Researcher: The target is isoform 2 of (lyso)-N-acylphosphatidylethanolamine lipase, and the binder is a 71-residue miniprotein.

Target sequence: MADDLEQQSQGWLSSWLPTWRPTSMSQLKNVEARILQCLQNKFLARYVSLPNQNKIWTVTVSPEQNDRTPLVMVHGFGGGVGLWILNMDSLSARRTLHTFDLLGFGRSSRPAFPRDPEGAEDEFVTSIETWRETMGIPSMILLGHSLGGFLATSYSIKYPDRAWSGAAIPAGLQTQVCRLL

Starting binder: SPKVFILDVDVIKEEIDKFKSNGFSDEDDKEEFVSYFLARFLGFGDDDEEEISEDEYEVISDVLKSFWRNN

Where does it sit?

Modeller: Its first strand pairs with the target's Met140 to Gly144 on one side and Arg162 to Trp164 on the other. Its third helix covers the target's Thr69, Leu71 and Ile141, beside the basic Arg68, Arg94 and Arg95. These structures and all effects on binding are predictions, presumably sensible estimates, and none is measured.

Researcher: The binder's Phe5 pairs with the target strand and lies against Ile141 and Trp164. What does F5V do?

Modeller: Computed binding hardly changes, so the starting design stays. Valine loses the target's Trp164 but keeps Ile141 and the backbone hydrogen bonds, which may be enough.

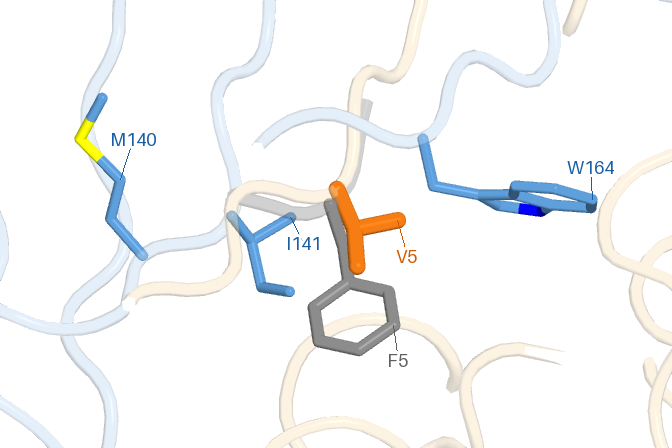
F5V near target Met140, Ile141 and Trp164, with the old side chain gray, the new one orange and the target blue. In every panel, a dashed line is a polar contact in that particular model; only those that persist from model to model count as bonds in the text.

Researcher: What about F5P with I60V, where both original residues touch the target's Ile141?

Modeller: The modelled interaction gets far weaker, with no reliable placement for the binder. Proline lacks the amide hydrogen needed for strand pairing, a plausible cause, though the two mutations aren't separated.

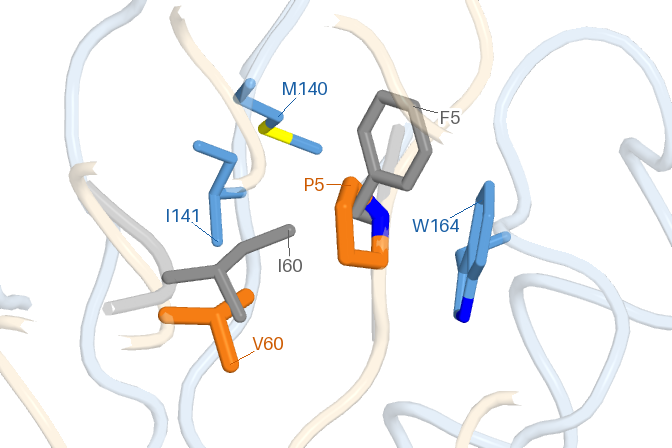
F5P and I60V with target Met140, Ile141 and Trp164.

Researcher: And S1L with L7I? The binder's Ser1 grazes target Pro138, while its Leu7 rests on Ile141 and Leu143.

Modeller: That variant is predicted to diminish binding greatly. Leu1 reaches the target's Asp161, and Ile7 keeps its backbone pairing but loses Ile141. Branching near the backbone may fit poorly, but either mutation could be responsible.

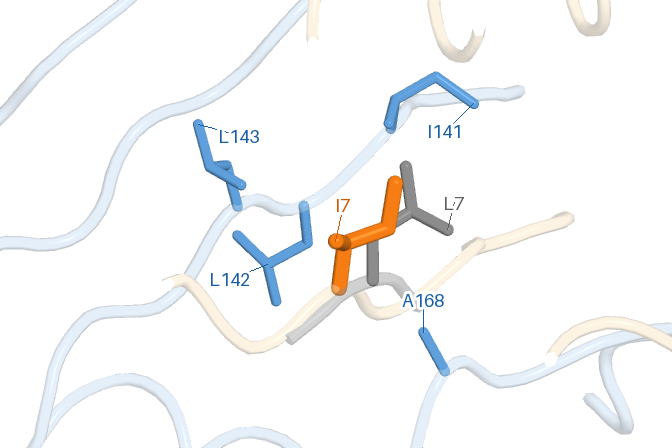
L7I with target Ile141, Leu142, Leu143 and Ala168.

Researcher: The binder's Glu58 forms salt bridges with target Arg68 and Arg94. What happens with E58R?

Modeller: Expected affinity stays about level. The arginine still lies against the target's Arg94 despite their like charges, so those bridges seem to contribute little.

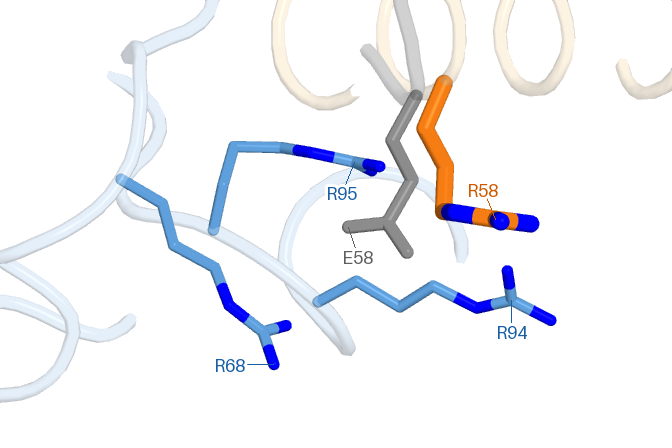
E58R with target Arg68, Arg94 and Arg95.

Researcher: How does F44L fare, in a binder loop touching the target's Trp164?

Modeller: Computed binding goes up, making this the best design so far, and Leu44 carries forward. It touches the same tryptophan. A smaller hydrophobic side chain may settle there more easily, though the contacts don't show why.

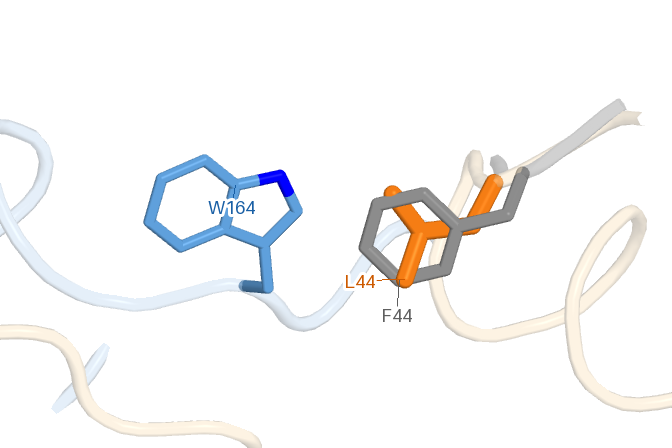
F44L beside target Trp164.

Researcher: What of E56M with E58K? The binder's Glu56 touches target Thr69 and Ile141 and hydrogen-bonds to Ser139, and Glu58 now pairs with all three nearby arginines.

Modeller: The pair is predicted to destabilize the complex severely. Met56 keeps the packing without the hydrogen bond, and Lys58 only brushes the target's Arg95. Since position 58 tolerated arginine, suspicion falls on 56.

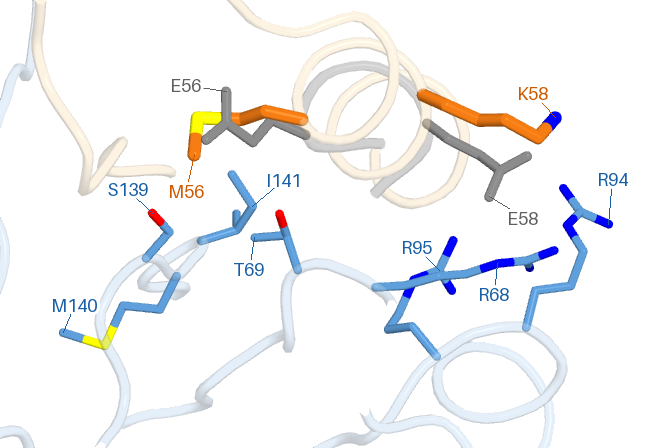
E56M and E58K with target Thr69, Ser139, Ile141, Arg68, Arg94 and Arg95.

Researcher: And E56L alone, replacing that same partner of the target's Ser139?

Modeller: Computed binding drops steeply. Leucine still touches target Thr69 and Ile141, but has neither charge nor a hydrogen-bonding group. Packing apparently cannot substitute for the carboxylate.

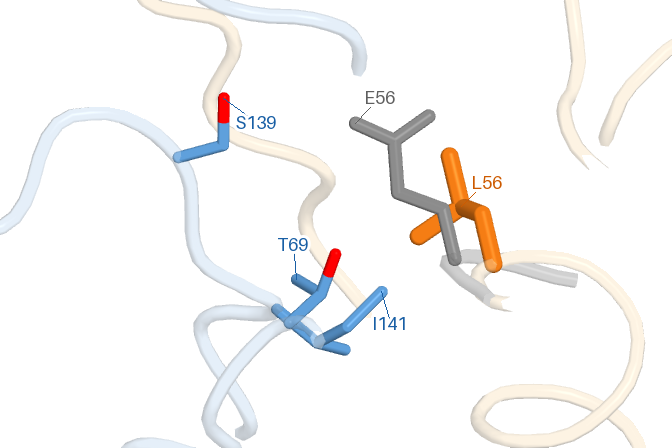
E56L with target Thr69, Ser139 and Ile141.

Researcher: What about K3R with F41Y? The binder's Lys3 makes backbone bonds to target Pro138, Ser139 and Met140 and touches Trp164, while Phe41 bonds through its backbone to Gly166.

Modeller: Together they are expected to enhance affinity, and both enter the best design so far. Arg3 keeps the Pro138 and Met140 bonds and leans on Ser139 instead of Trp164, perhaps a better fit. Tyr41 keeps the Gly166 bond. This variant alone can't divide the credit.

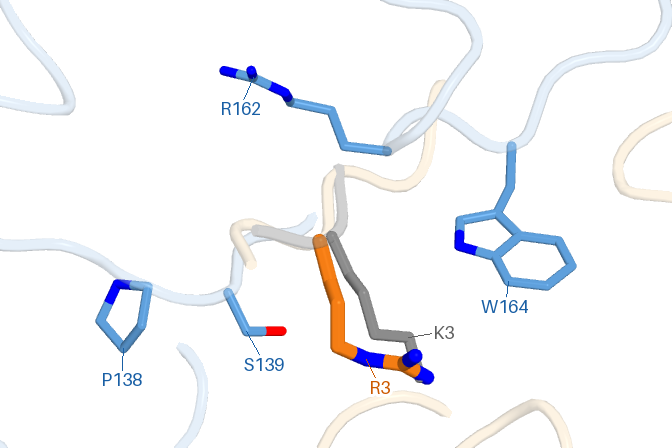
K3R with target Pro138, Ser139, Arg162 and Trp164.

Researcher: Suppose R3E comes with V4F. Both binder positions pair with the target backbone, and Val4 nestles against Met140, Leu142 and Tyr155.

Modeller: The modelled interaction becomes much weaker. Both positions lose their backbone bonds, and Phe4 leaves the target's Leu142 while reaching Arg132. The ring may pry the strands apart, although the charge reversal could also contribute.

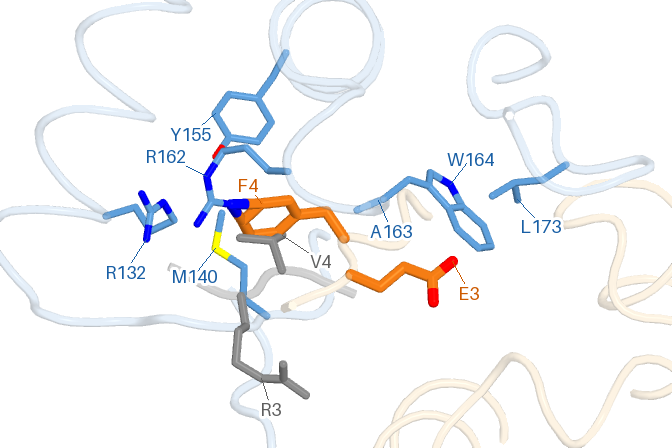
V4F and R3E with target Arg132, Met140, Tyr155, Arg162 and Trp164.

Researcher: What does E58Q do to the binder, given Glu58's bridges to target Arg94 and Arg95?

Modeller: Predicted binding is essentially unchanged, and glutamate stays. Glutamine touches Arg94 without either bridge, again suggesting that this charge is optional.

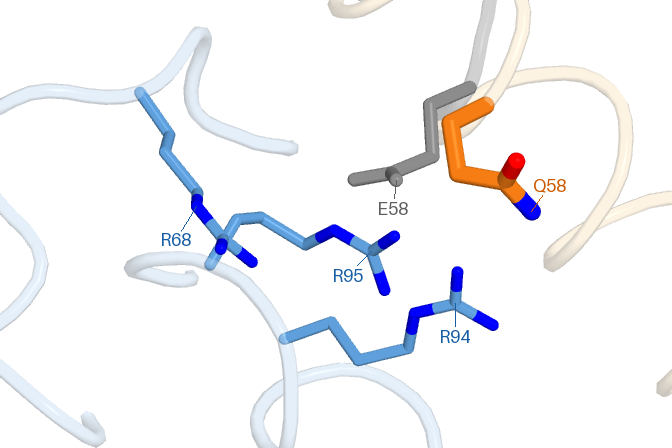
E58Q with target Arg68, Arg94 and Arg95.

Researcher: The binder's Val59 sits among target Thr69, Leu71, Arg95 and Ile141. How about V59I?

Modeller: It is expected to reduce affinity. Isoleucine loses Leu71 despite being larger, so the space probably suits valine's shape better.

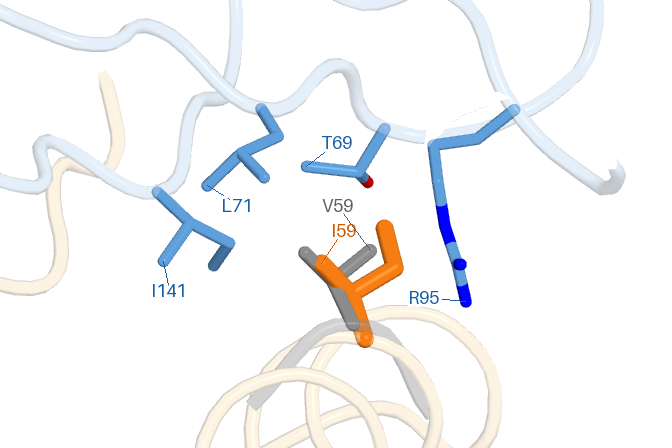
V59I with target Thr69, Leu71, Arg95 and Ile141.

Researcher: And D55Y, where the binder's aspartate lies against target Arg68 and Thr69?

Modeller: Computed binding falls sharply. Tyrosine keeps both neighbours and hydrogen-bonds to Thr69's backbone, but the binder shifts and its Arg3 loses the bond to target Pro138. The ring's bulk may displace the whole interface.

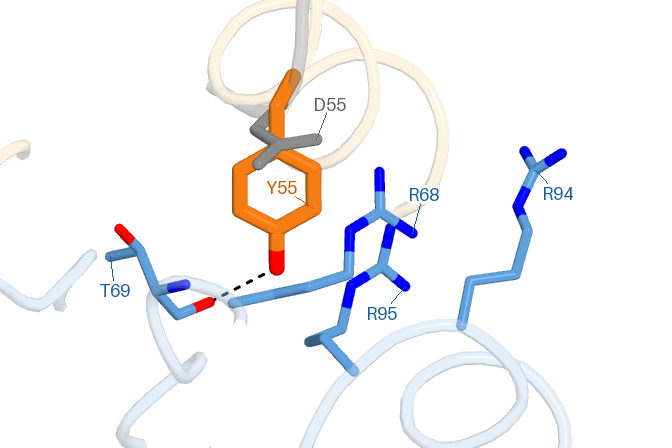
D55Y with target Arg68, Thr69, Arg94 and Arg95, the old binder laid onto the new pose.

Researcher: The binder's Tyr41 has that backbone bond to target Gly166. What follows from Y41F?

Modeller: The modelled interaction holds steady, and tyrosine is retained. The bond persists without the hydroxyl, which suggests that K3R supplied the earlier gain.

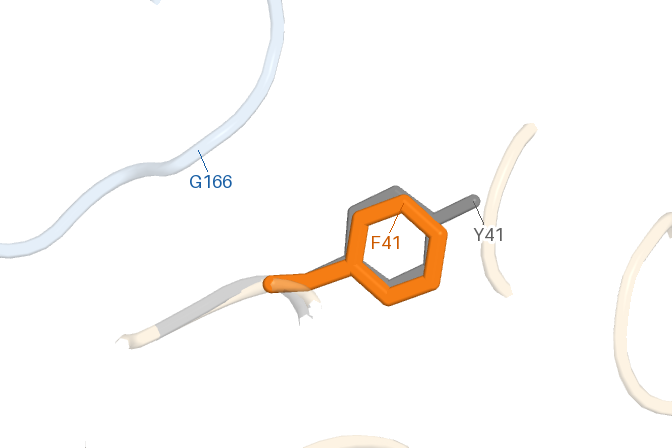
Y41F beside target Gly166.

Researcher: What about I60V by itself, at the binder's contact with target Ile141?

Modeller: This is predicted to diminish binding. Valine still reaches Ile141, but the binder's Leu44 loses target Trp164. The missing carbon may help support the surrounding packing.

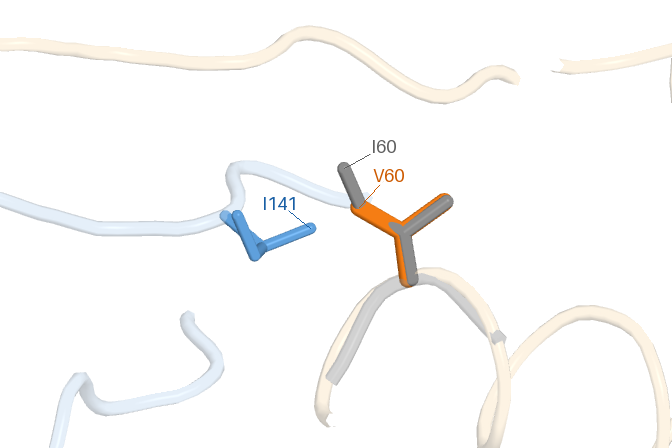
I60V beside target Ile141.

Researcher: How does L7R fare with E56L? The binder's Leu7 covers target Ile141 and Leu143, and Glu56 bonds to Ser139.

Modeller: Computed binding plunges, and no dependable arrangement emerges. A charge on that hydrophobic patch is probably unfavorable, but E56L was already very costly alone.

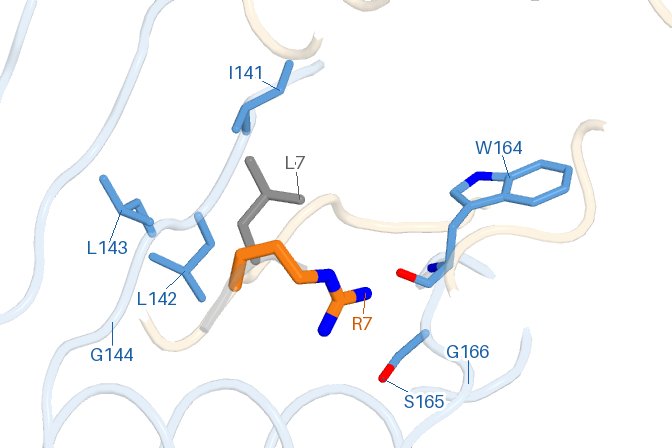
L7R with target Ile141, Leu142, Leu143 and Gly144, the variant laid onto the earlier design's pose.

Researcher: And E51D with E56Q? The binder's Glu51 skims target Trp164, while Glu56 touches Thr69 and bonds to Ser139.

Modeller: They are predicted to destabilize the complex greatly. Asp51 has no lasting target contact, and Gln56 loses Thr69 but keeps the Ser139 bond. That bond alone seems insufficient, so the charge may matter, though E51D could share the blame.

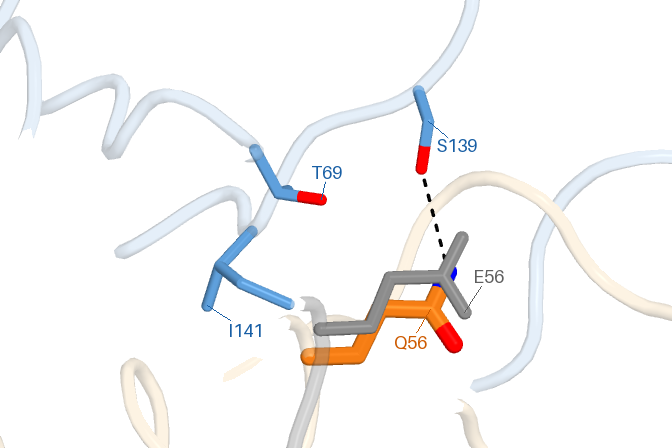
E56Q with target Thr69, Ser139 and Ile141.

Researcher: What does F5I do at the binder's contact with target Ile141 and Trp164?

Modeller: Computed binding goes down. Isoleucine keeps both contacts and the strand pairing, although the binder's Leu42 loses Trp164. The contacts don't clearly explain why valine was tolerated in the starting design and isoleucine is costly here.

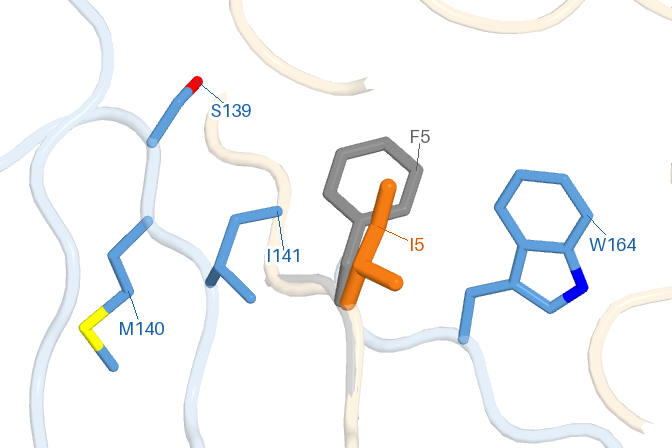
F5I with target Ser139, Met140, Ile141 and Trp164.

Researcher: The binder's Ile12, in its first helix, only grazes target Leu143. What about I12L?

Modeller: It is expected to reduce affinity substantially. Leucine makes no persistent target contact, and the binder's Leu42 and Val59 lose target Trp164 and Leu71, respectively. The effect may be indirect, through the binder's own packing.

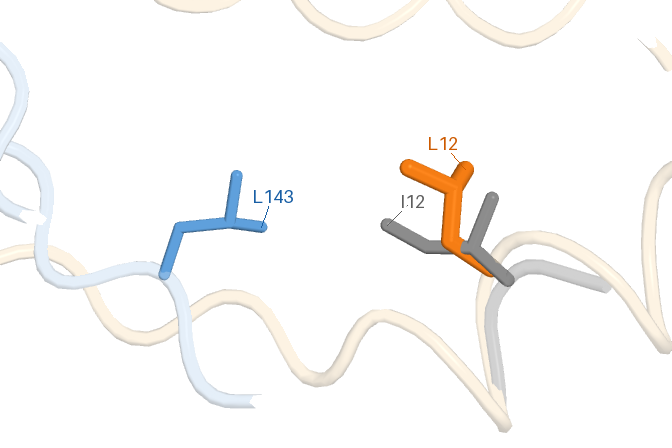
I12L beside target Leu143.

Researcher: Which design comes out best overall?

Modeller: The one carrying K3R, F41Y and F44L, with predicted binding far stronger than at the start and a confidently modelled interface.

Final binder: SPRVFILDVDVIKEEIDKFKSNGFSDEDDKEEFVSYFLARYLGLGDDDEEEISEDEYEVISDVLKSFWRNN

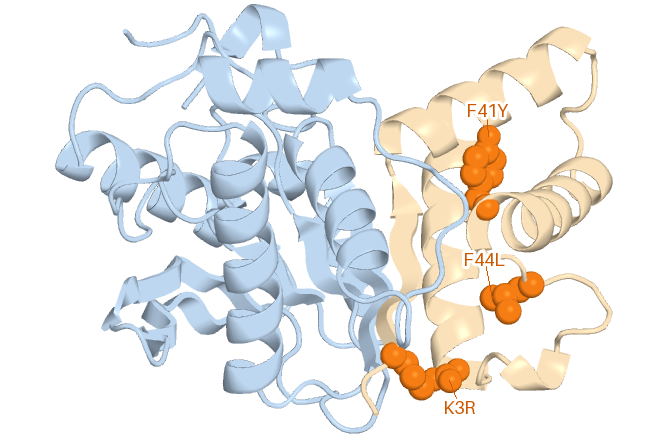
The whole final complex, with the target pale blue, the binder pale orange and side chains that differ from the start as orange spheres.

Researcher: So what does this target want?

Modeller: The predictions favor a binder strand, positions 3 to 7, paired with the target's backbone. Its Val4, Phe5, Ile6 and Leu7, followed by Val9, lay hydrophobic side chains over target Met140 to Leu143 and nearby residues. Arginine appears preferred at binder position 3, and leucine at 44 against target Trp164.

On the binder's third helix, they favor aspartate at 55, glutamate at 56 beside target Ser139, valine at 59 and isoleucine at 60. Position 58 accepts acidic, neutral or basic polar residues, and 41 takes either phenylalanine or tyrosine.

They argue against removing the acid at 56, putting a bulky ring at 55 and, less certainly, proline, extra bulk or buried charge in the strand. Even small hydrophobic swaps at binder positions 5, 12, 59 and 60 can lower predicted binding, so shape seems to matter as much as hydrophobicity.